Client: What surface does this nanobody cover on its target, an HTH cro/C1-type domain-containing protein from Bacteroidales?

Target sequence: MKPLGQLIKEELAAQERSVSWFARKLNIDRSNVYRLFQKNSIDTLLLARICRVLGKNFFEILSGEFDRVHNSRQ

Starting nanobody: QVQLQESGGGLVQAGGSLRLSCKASGISISSVVNTWYRQAPGKERELVALILGGKPIHTVDSVKGRFTISRDNVQNTVYLEMNNLKPEDTAVYYCNAVDLDELEQYWGQGTQVTVSS

A model of the two together, with the target as the first chain:
Amino acid sequence: MKPLGQLIKEELAAQERSVSWFARKLNIDRSNVYRLFQKNSIDTLLLARICRVLGKNFFEILSGEFDRVHNSRQ
Amino acid sequence: QVQLQESGGGLVQAGGSLRLSCKASGISISSVVNTWYRQAPGKERELVALILGGKPIHTVDSVKGRFTISRDNVQNTVYLEMNNLKPEDTAVYYCNAVDLDELEQYWGQGTQVTVSS
């Protein structure tokens, strides 16, 4: 699976929203948004806010990846 | 009033096991995202594992296969079972709850885990 921050960056791009827009919606600096894109793991409250802003359930994506890893390892 | 109380920390030799508990009051753990975080001296707090809807949904790579998050809705308690502990796991472990509807979070006060070599 791609890093979670990269999945969020790709979704923002797919929705054609700017980093500045995203930073404003999350009430964080643009620099913190760029740092967010580099992370494999994101604080749960921040992730919940990101899900609301983008209208996409990233917790479900994490859940699907968790099942794939545990099931494929037998 | 929401409260999270961690317990089960302590001193353990490398290779040993501990089970951390996080008892919640004032909120049902069945309706929130529960997360264990840890913070070692001089380091940033890091996410360890999280559970939503009774199902573990993420575990950080450094503890994969060694740590398991679970919950007991009747006891309103979240657990972190830690096996094959390493000195690198030494940290204060924090319980966290996030209410997805209200976008609110709650923290416990933390429990110390110390793993000696």
């Amino acid at each position: 699976m791609k890093p979670l921050g990269q999945l969020i960056k790709e979704e923002l791009a797919a929705q054609e929203r700017s980093v500045s827009w995203f930073a404003r919606k999350l009430n964080i600096d643009r620099s913190n948004v760029y740092r967010l894109f580099q992370k494999n793991s994101i604080d749960t409250l921040l992730l919940a806010r990101i899900c609301r802003v983008l209208g996409k359930n990233f917790f479900e994506i994490l859940s699907g990846e968790f099942d794939r890893v545990h099931n494929s390892r037998q | 009033q929401v409260q999270l109380q961690e317990s089960g920390g302590g001193l353990v030799q490398a290779g040993g096991s501990l089970r951390l508990s996080c008892k919640a009051s004032g909120i049902s753990i069945s309706s929130v995202v529960n997360t264990w975080y840890r913070q070692a001296p001089g380091k940033e707090r890091e996410l360890v594992a999280l559970i939503l809807g009774g199902k573990p949904i993420h575990t950080v790579d450094s503890v994969k296969g060694r740590f398991t998050i679970s919950r007991d809705n009747v006891q309103n308690t979240v657990y972190l079972e830690m096996n094959n502990l390493k000195p690198e796991d030494t940290a204060v472990y924090y319980c966290n709850a996030v209410d997805l509807d209200e976008l609110e979070q709650y923290w416990g006060q933390g429990t110390q885990v110390t793993v000696s070599s």

Consultant: A mostly helical face, with hydrophobic side chains bordered by charged ones. Target T44, L45, A48 and F59 meet the binder's CDR1 and CDR3, while F59, L62, S63, F66 and D67 meet CDR2. Numbering runs sequentially along each chain, not by an antibody scheme. All structures and changes in binding here are computed, not measured. Each mutant is built on and compared with the best design so far, the incumbent.

Client: Say whether N96S raises binding.

Consultant: It doesn't; predicted binding is flat. This CDR3 asparagine only grazes target T44, and serine makes no lasting contact, so little seems at stake. The starting design remains the incumbent.

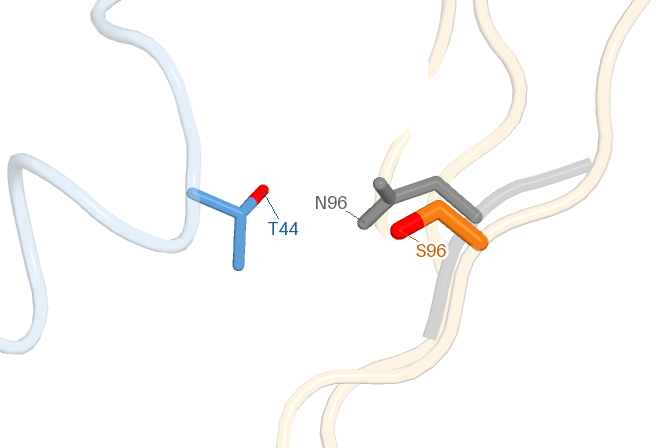
N96S near target T44, with the old side chain gray, the new one orange and target residues blue. In every panel, a dashed line is a polar contact in that particular model; only those that persist from model to model count as bonds in the text.

Client: Verdict on V98I?

Consultant: Predicted to be strongly detrimental. The CDR3 valine rests against target T44 and L45, and with isoleucine no reliable pose emerges. That one extra carbon does this suggests a tight fit.

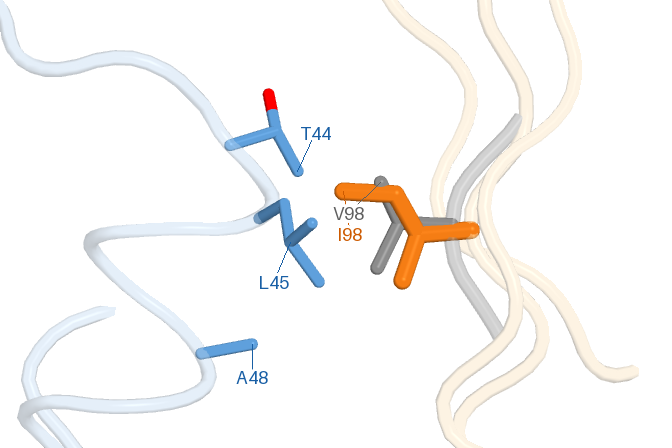
V98I, overlaid on the earlier pose, with target T44, L45 and A48.

Client: If we introduced I57W, should we expect the binder to improve?

Consultant: No, expect a decline. In CDR2, isoleucine lies against target F59 and S63. The tryptophan mutant cannot be placed confidently, perhaps because its ring is too bulky.

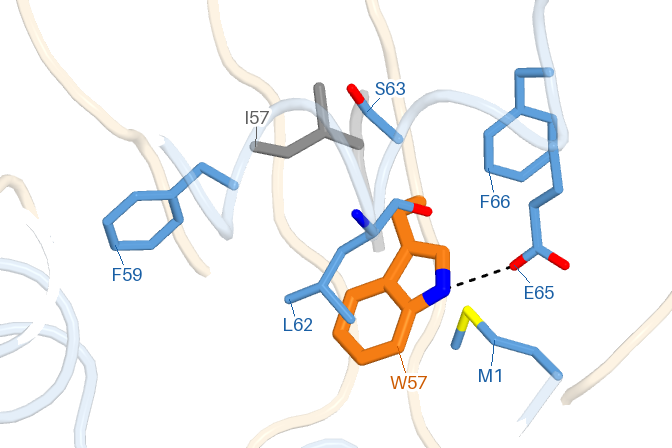
I57W with target F59, L62, S63 and F66.

Client: Does the Q105V mutant hold on to the target more tightly?

Consultant: Seemingly not; its modelled grip loosens sharply. The CDR3 glutamine lies along target L45, whereas valine leaves the pose uncertain. A short, branched side chain may lack the reach, hydrophobic though it is.

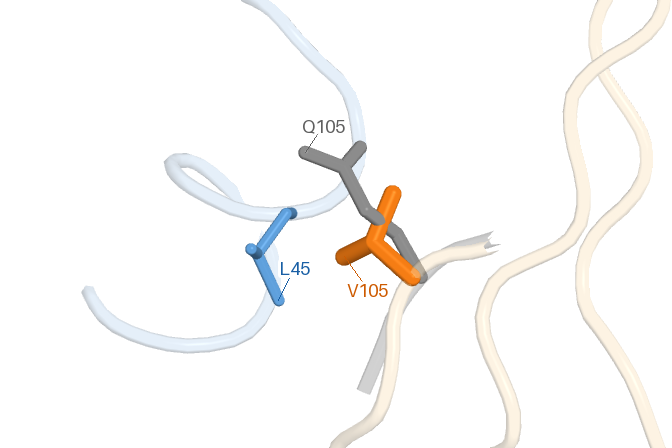
Q105V, overlaid on the earlier pose, with target L45.

Client: Say whether I57V raises binding.

Consultant: It doesn't; it lowers predicted binding. Valine keeps target S63 but trades F59 for L62. Binder L50 now touches F59, apparently without making up for the shorter side chain.

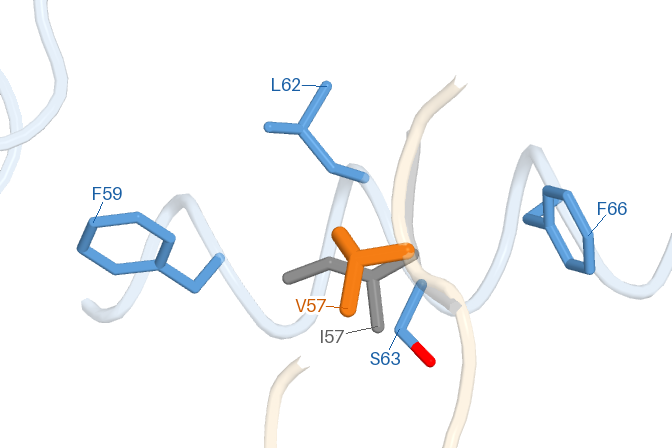
I57V with target F59, L62, S63 and F66.

Client: Verdict on I57D?

Consultant: Highly detrimental, by prediction, with no dependable pose. Aspartate would put a charge where isoleucine covers target F59, and shedding its water there is probably costly.

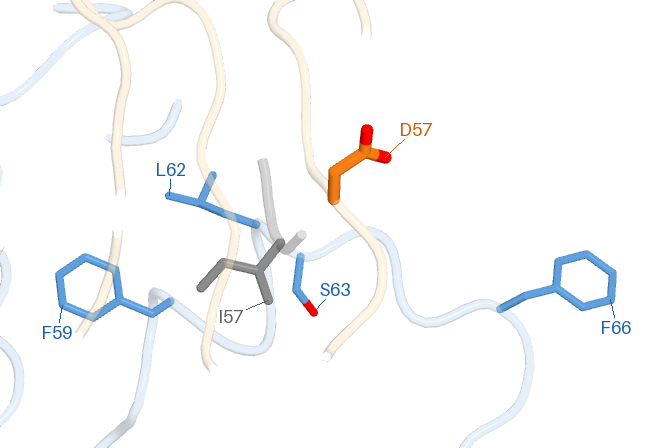
I57D with target F59, L62, S63 and F66.

Client: If we introduced V98L, should we expect an improvement?

Consultant: No, expect a decline, though less steep than with isoleucine. No trustworthy arrangement replaces valine's fit against target T44 and L45. Leucine is just as greasy, so size or shape is the likely problem.

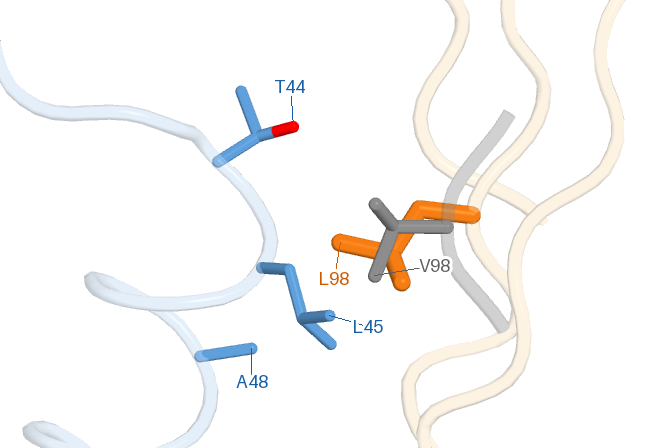
V98L with target T44, L45 and A48.

Client: Does the L50R mutant hold on more tightly?

Consultant: Seemingly not; its predicted grip is much looser. This CDR2 leucine only brushes target T44, yet arginine leaves the binding mode unresolved. A long, charged side chain may have no room between T44 and F59.

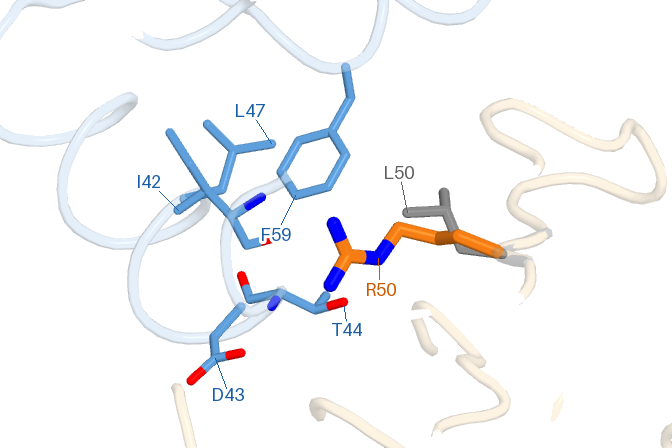
L50R, overlaid on the earlier pose, with target D43, T44 and F59.

Client: Say whether I57A raises binding.

Consultant: It doesn't; predicted binding falls, and the pose is uncertain. Alanine probably cannot reach target F59 as isoleucine does. With smaller, larger and charged replacements all losing, the site appears to suit a medium-sized hydrophobe.

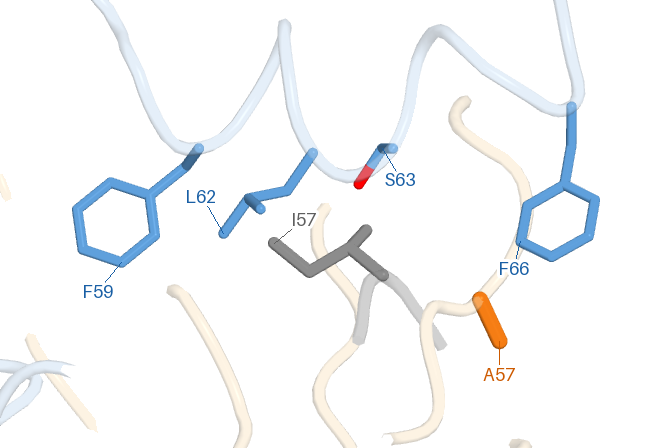
I57A with target F59, L62, S63 and F66.

Client: Verdict on P56V?

Consultant: Neutral in the prediction. The CDR2 proline leans on target F66; valine gives that up and just skims S63, while binder L50 picks up F59. The proline contact looks dispensable, but the incumbent stays.

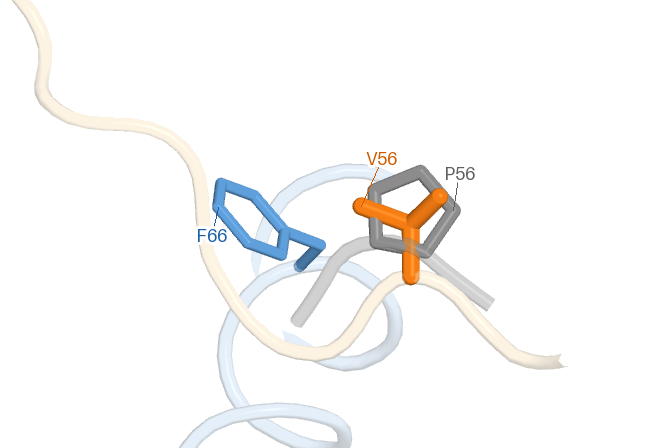
P56V with target F66.

Client: If we introduced V33L and V98H together, should we expect an improvement?

Consultant: No, expect a steep decline. V33, in CDR1, sits against target T44 and F59, and V98 against T44 and L45. Enlarging both leaves no credible pose. Crowding is plausible, but neither substitution can be singled out.

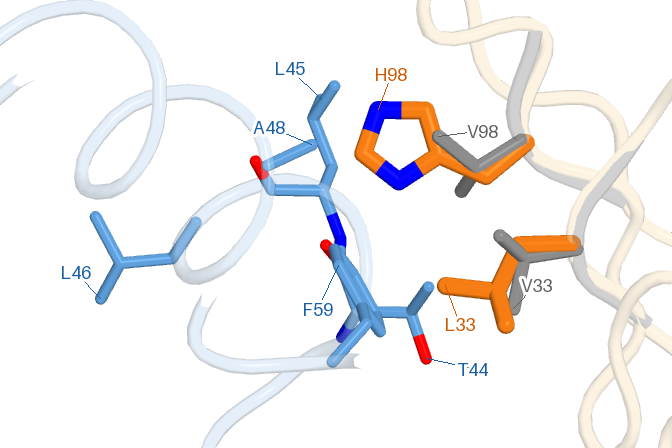
V33L and V98H, overlaid on the earlier pose, with target T44, L45, A48 and F59.

Client: Does the mutant with V98Q and L103T hold on more tightly?

Consultant: Seemingly not; its computed grip weakens greatly, and its placement is unclear. Both substitutions make hydrophobic CDR3 positions polar: V98 covers target T44 and L45, and L103 spans A48, R49 and R52. Either or both could be responsible.

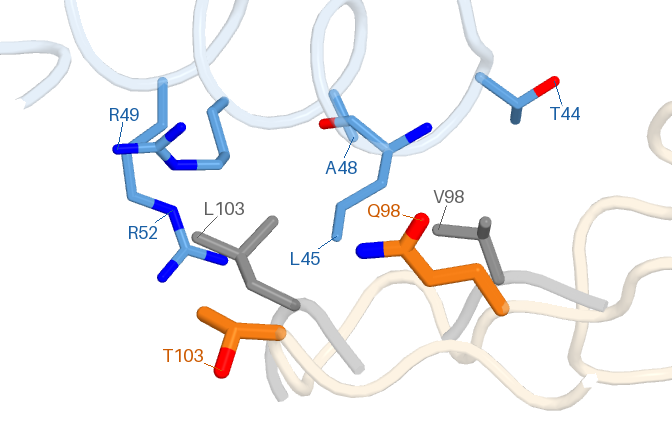
V98Q and L103T, overlaid on the earlier pose, with target T44, L45, A48, R49 and R52.

Client: Say whether L52Y raises binding.

Consultant: It does, by a large predicted margin. The CDR2 leucine hardly reaches target F59. Tyrosine packs against F59 and E60 and hydrogen-bonds to N57 and E60, so a ring with a polar tip appears to suit this border between greasy and polar surface. Binder L50 also settles onto target F59, and binder K55 onto F66. This mutant becomes the incumbent.

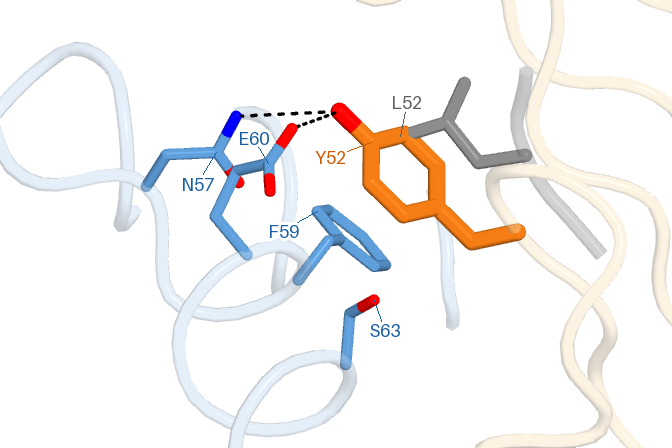
L52Y with target N57, F59, E60 and S63.

Client: Verdict on H58Y with E104T?

Consultant: Predicted neutral. In the incumbent, CDR2's H58 touches and hydrogen-bonds to target S41; tyrosine keeps only the packing. In CDR3, E104 has no stable partner, and threonine merely grazes target L45. Both sites may be tolerant, or their effects may cancel. Neither substitution is kept.

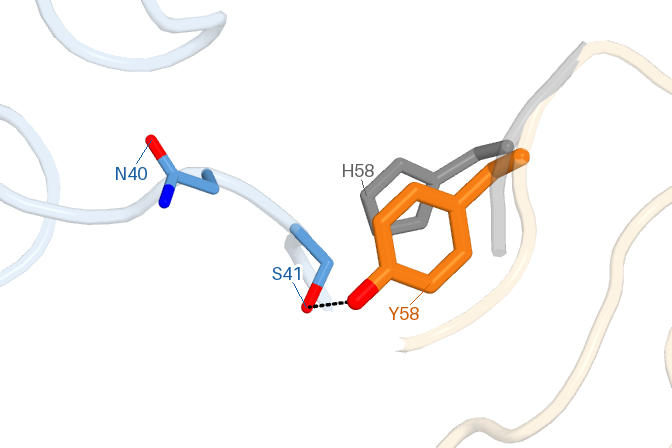
H58Y with target N40 and S41.

Client: If we introduced T35Q, should we expect an improvement?

Consultant: No, expect a decline. Like the CDR1 threonine, glutamine hydrogen-bonds to target T44, and it adds packing there. But the binder's framework Y37 loses its hydrogen bonds to target D43 and the T44 backbone, and binder L50 leaves F59. The longer side chain seems to displace its neighbours.

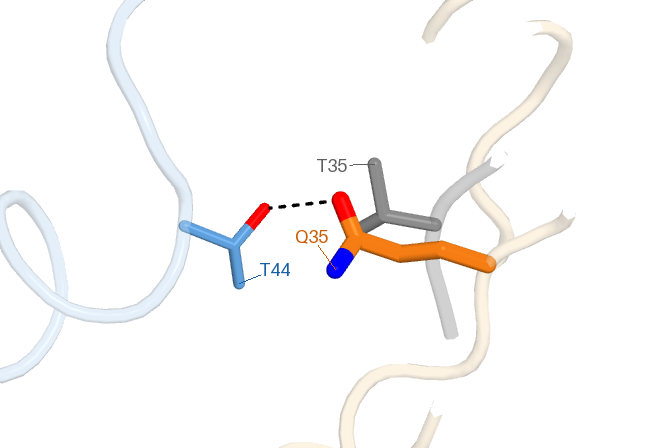
T35Q with target T44.

Client: Does the mutant with D101E and Q105E hold on more tightly?

Consultant: Seemingly yes; its predicted grip tightens, and it becomes the incumbent. The contacts don't explain why: CDR3 position 101 keeps its backbone hydrogen bond to target R52, position 105 still lies on L45, and binder Y37 loses a hydrogen bond to D43. Extra negative charge near target R49 and R52 might help, but no new salt bridge appears, and neither substitution is tested alone.

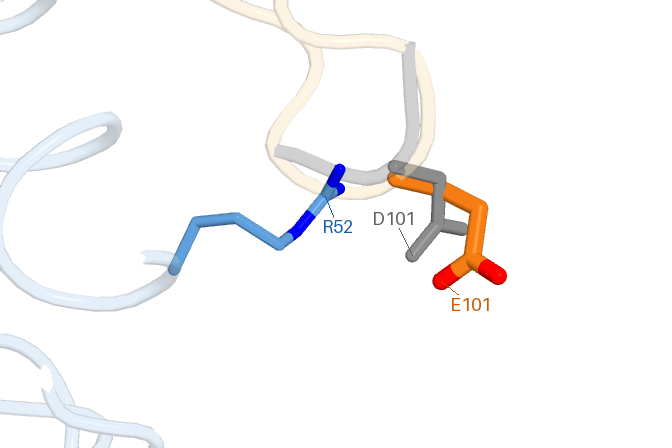
D101E with target R52.

Client: Say whether G53H raises binding.

Consultant: It does, in the prediction, and it is kept. The CDR2 glycine has no consistent contact, while histidine lightly touches target E60, and neighbouring binder Y52 gains packing on S63. The benefit may be indirect, through the way the loop sits.

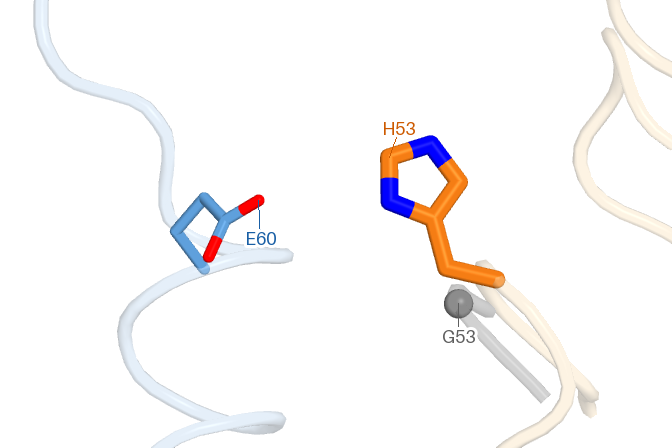
G53H with target E60.

Client: Which design is best overall?

Consultant: That one, carrying L52Y, G53H, D101E and Q105E. It is predicted to bind far better than the start, with a confidently modelled interface.

Final nanobody: QVQLQESGGGLVQAGGSLRLSCKASGISISSVVNTWYRQAPGKERELVALIYHGKPIHTVDSVKGRFTISRDNVQNTVYLEMNNLKPEDTAVYYCNAVDLEELEEYWGQGTQVTVSS

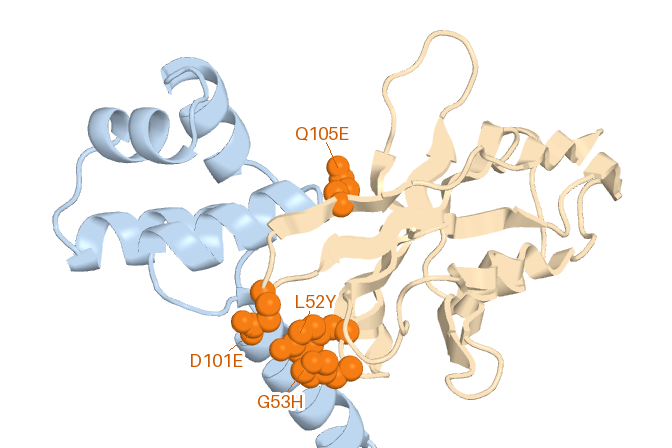
The final complex, with the target pale blue, the binder pale orange and the side chains that differ from the start as orange spheres.

Client: What does this target want from a binder?

Consultant: The predictions favor a close, mostly hydrophobic fit over target T44, L45, A48 and F59. On the binder, that means valine at 98 and isoleucine at 57, supported by V33, L50, L100 and L103, with compact T35 and framework Y37 hydrogen-bonding to T44.

Around that core, they favor side chains that offer both packing and polarity. Binder Y52 covers target F59 and hydrogen-bonds to E60, with H53 beside it, and binder K55 pairs with target D67. Position 105 suits a long polar side chain along target L45, and the glutamates at 101 and 105 are favored as a pair. Binder positions 56 and 96 look more forgiving.

The changes to avoid, by these predictions, are extra bulk at binder 35 or 98, a resized or charged side chain at 57, arginine at 50 and valine at 105.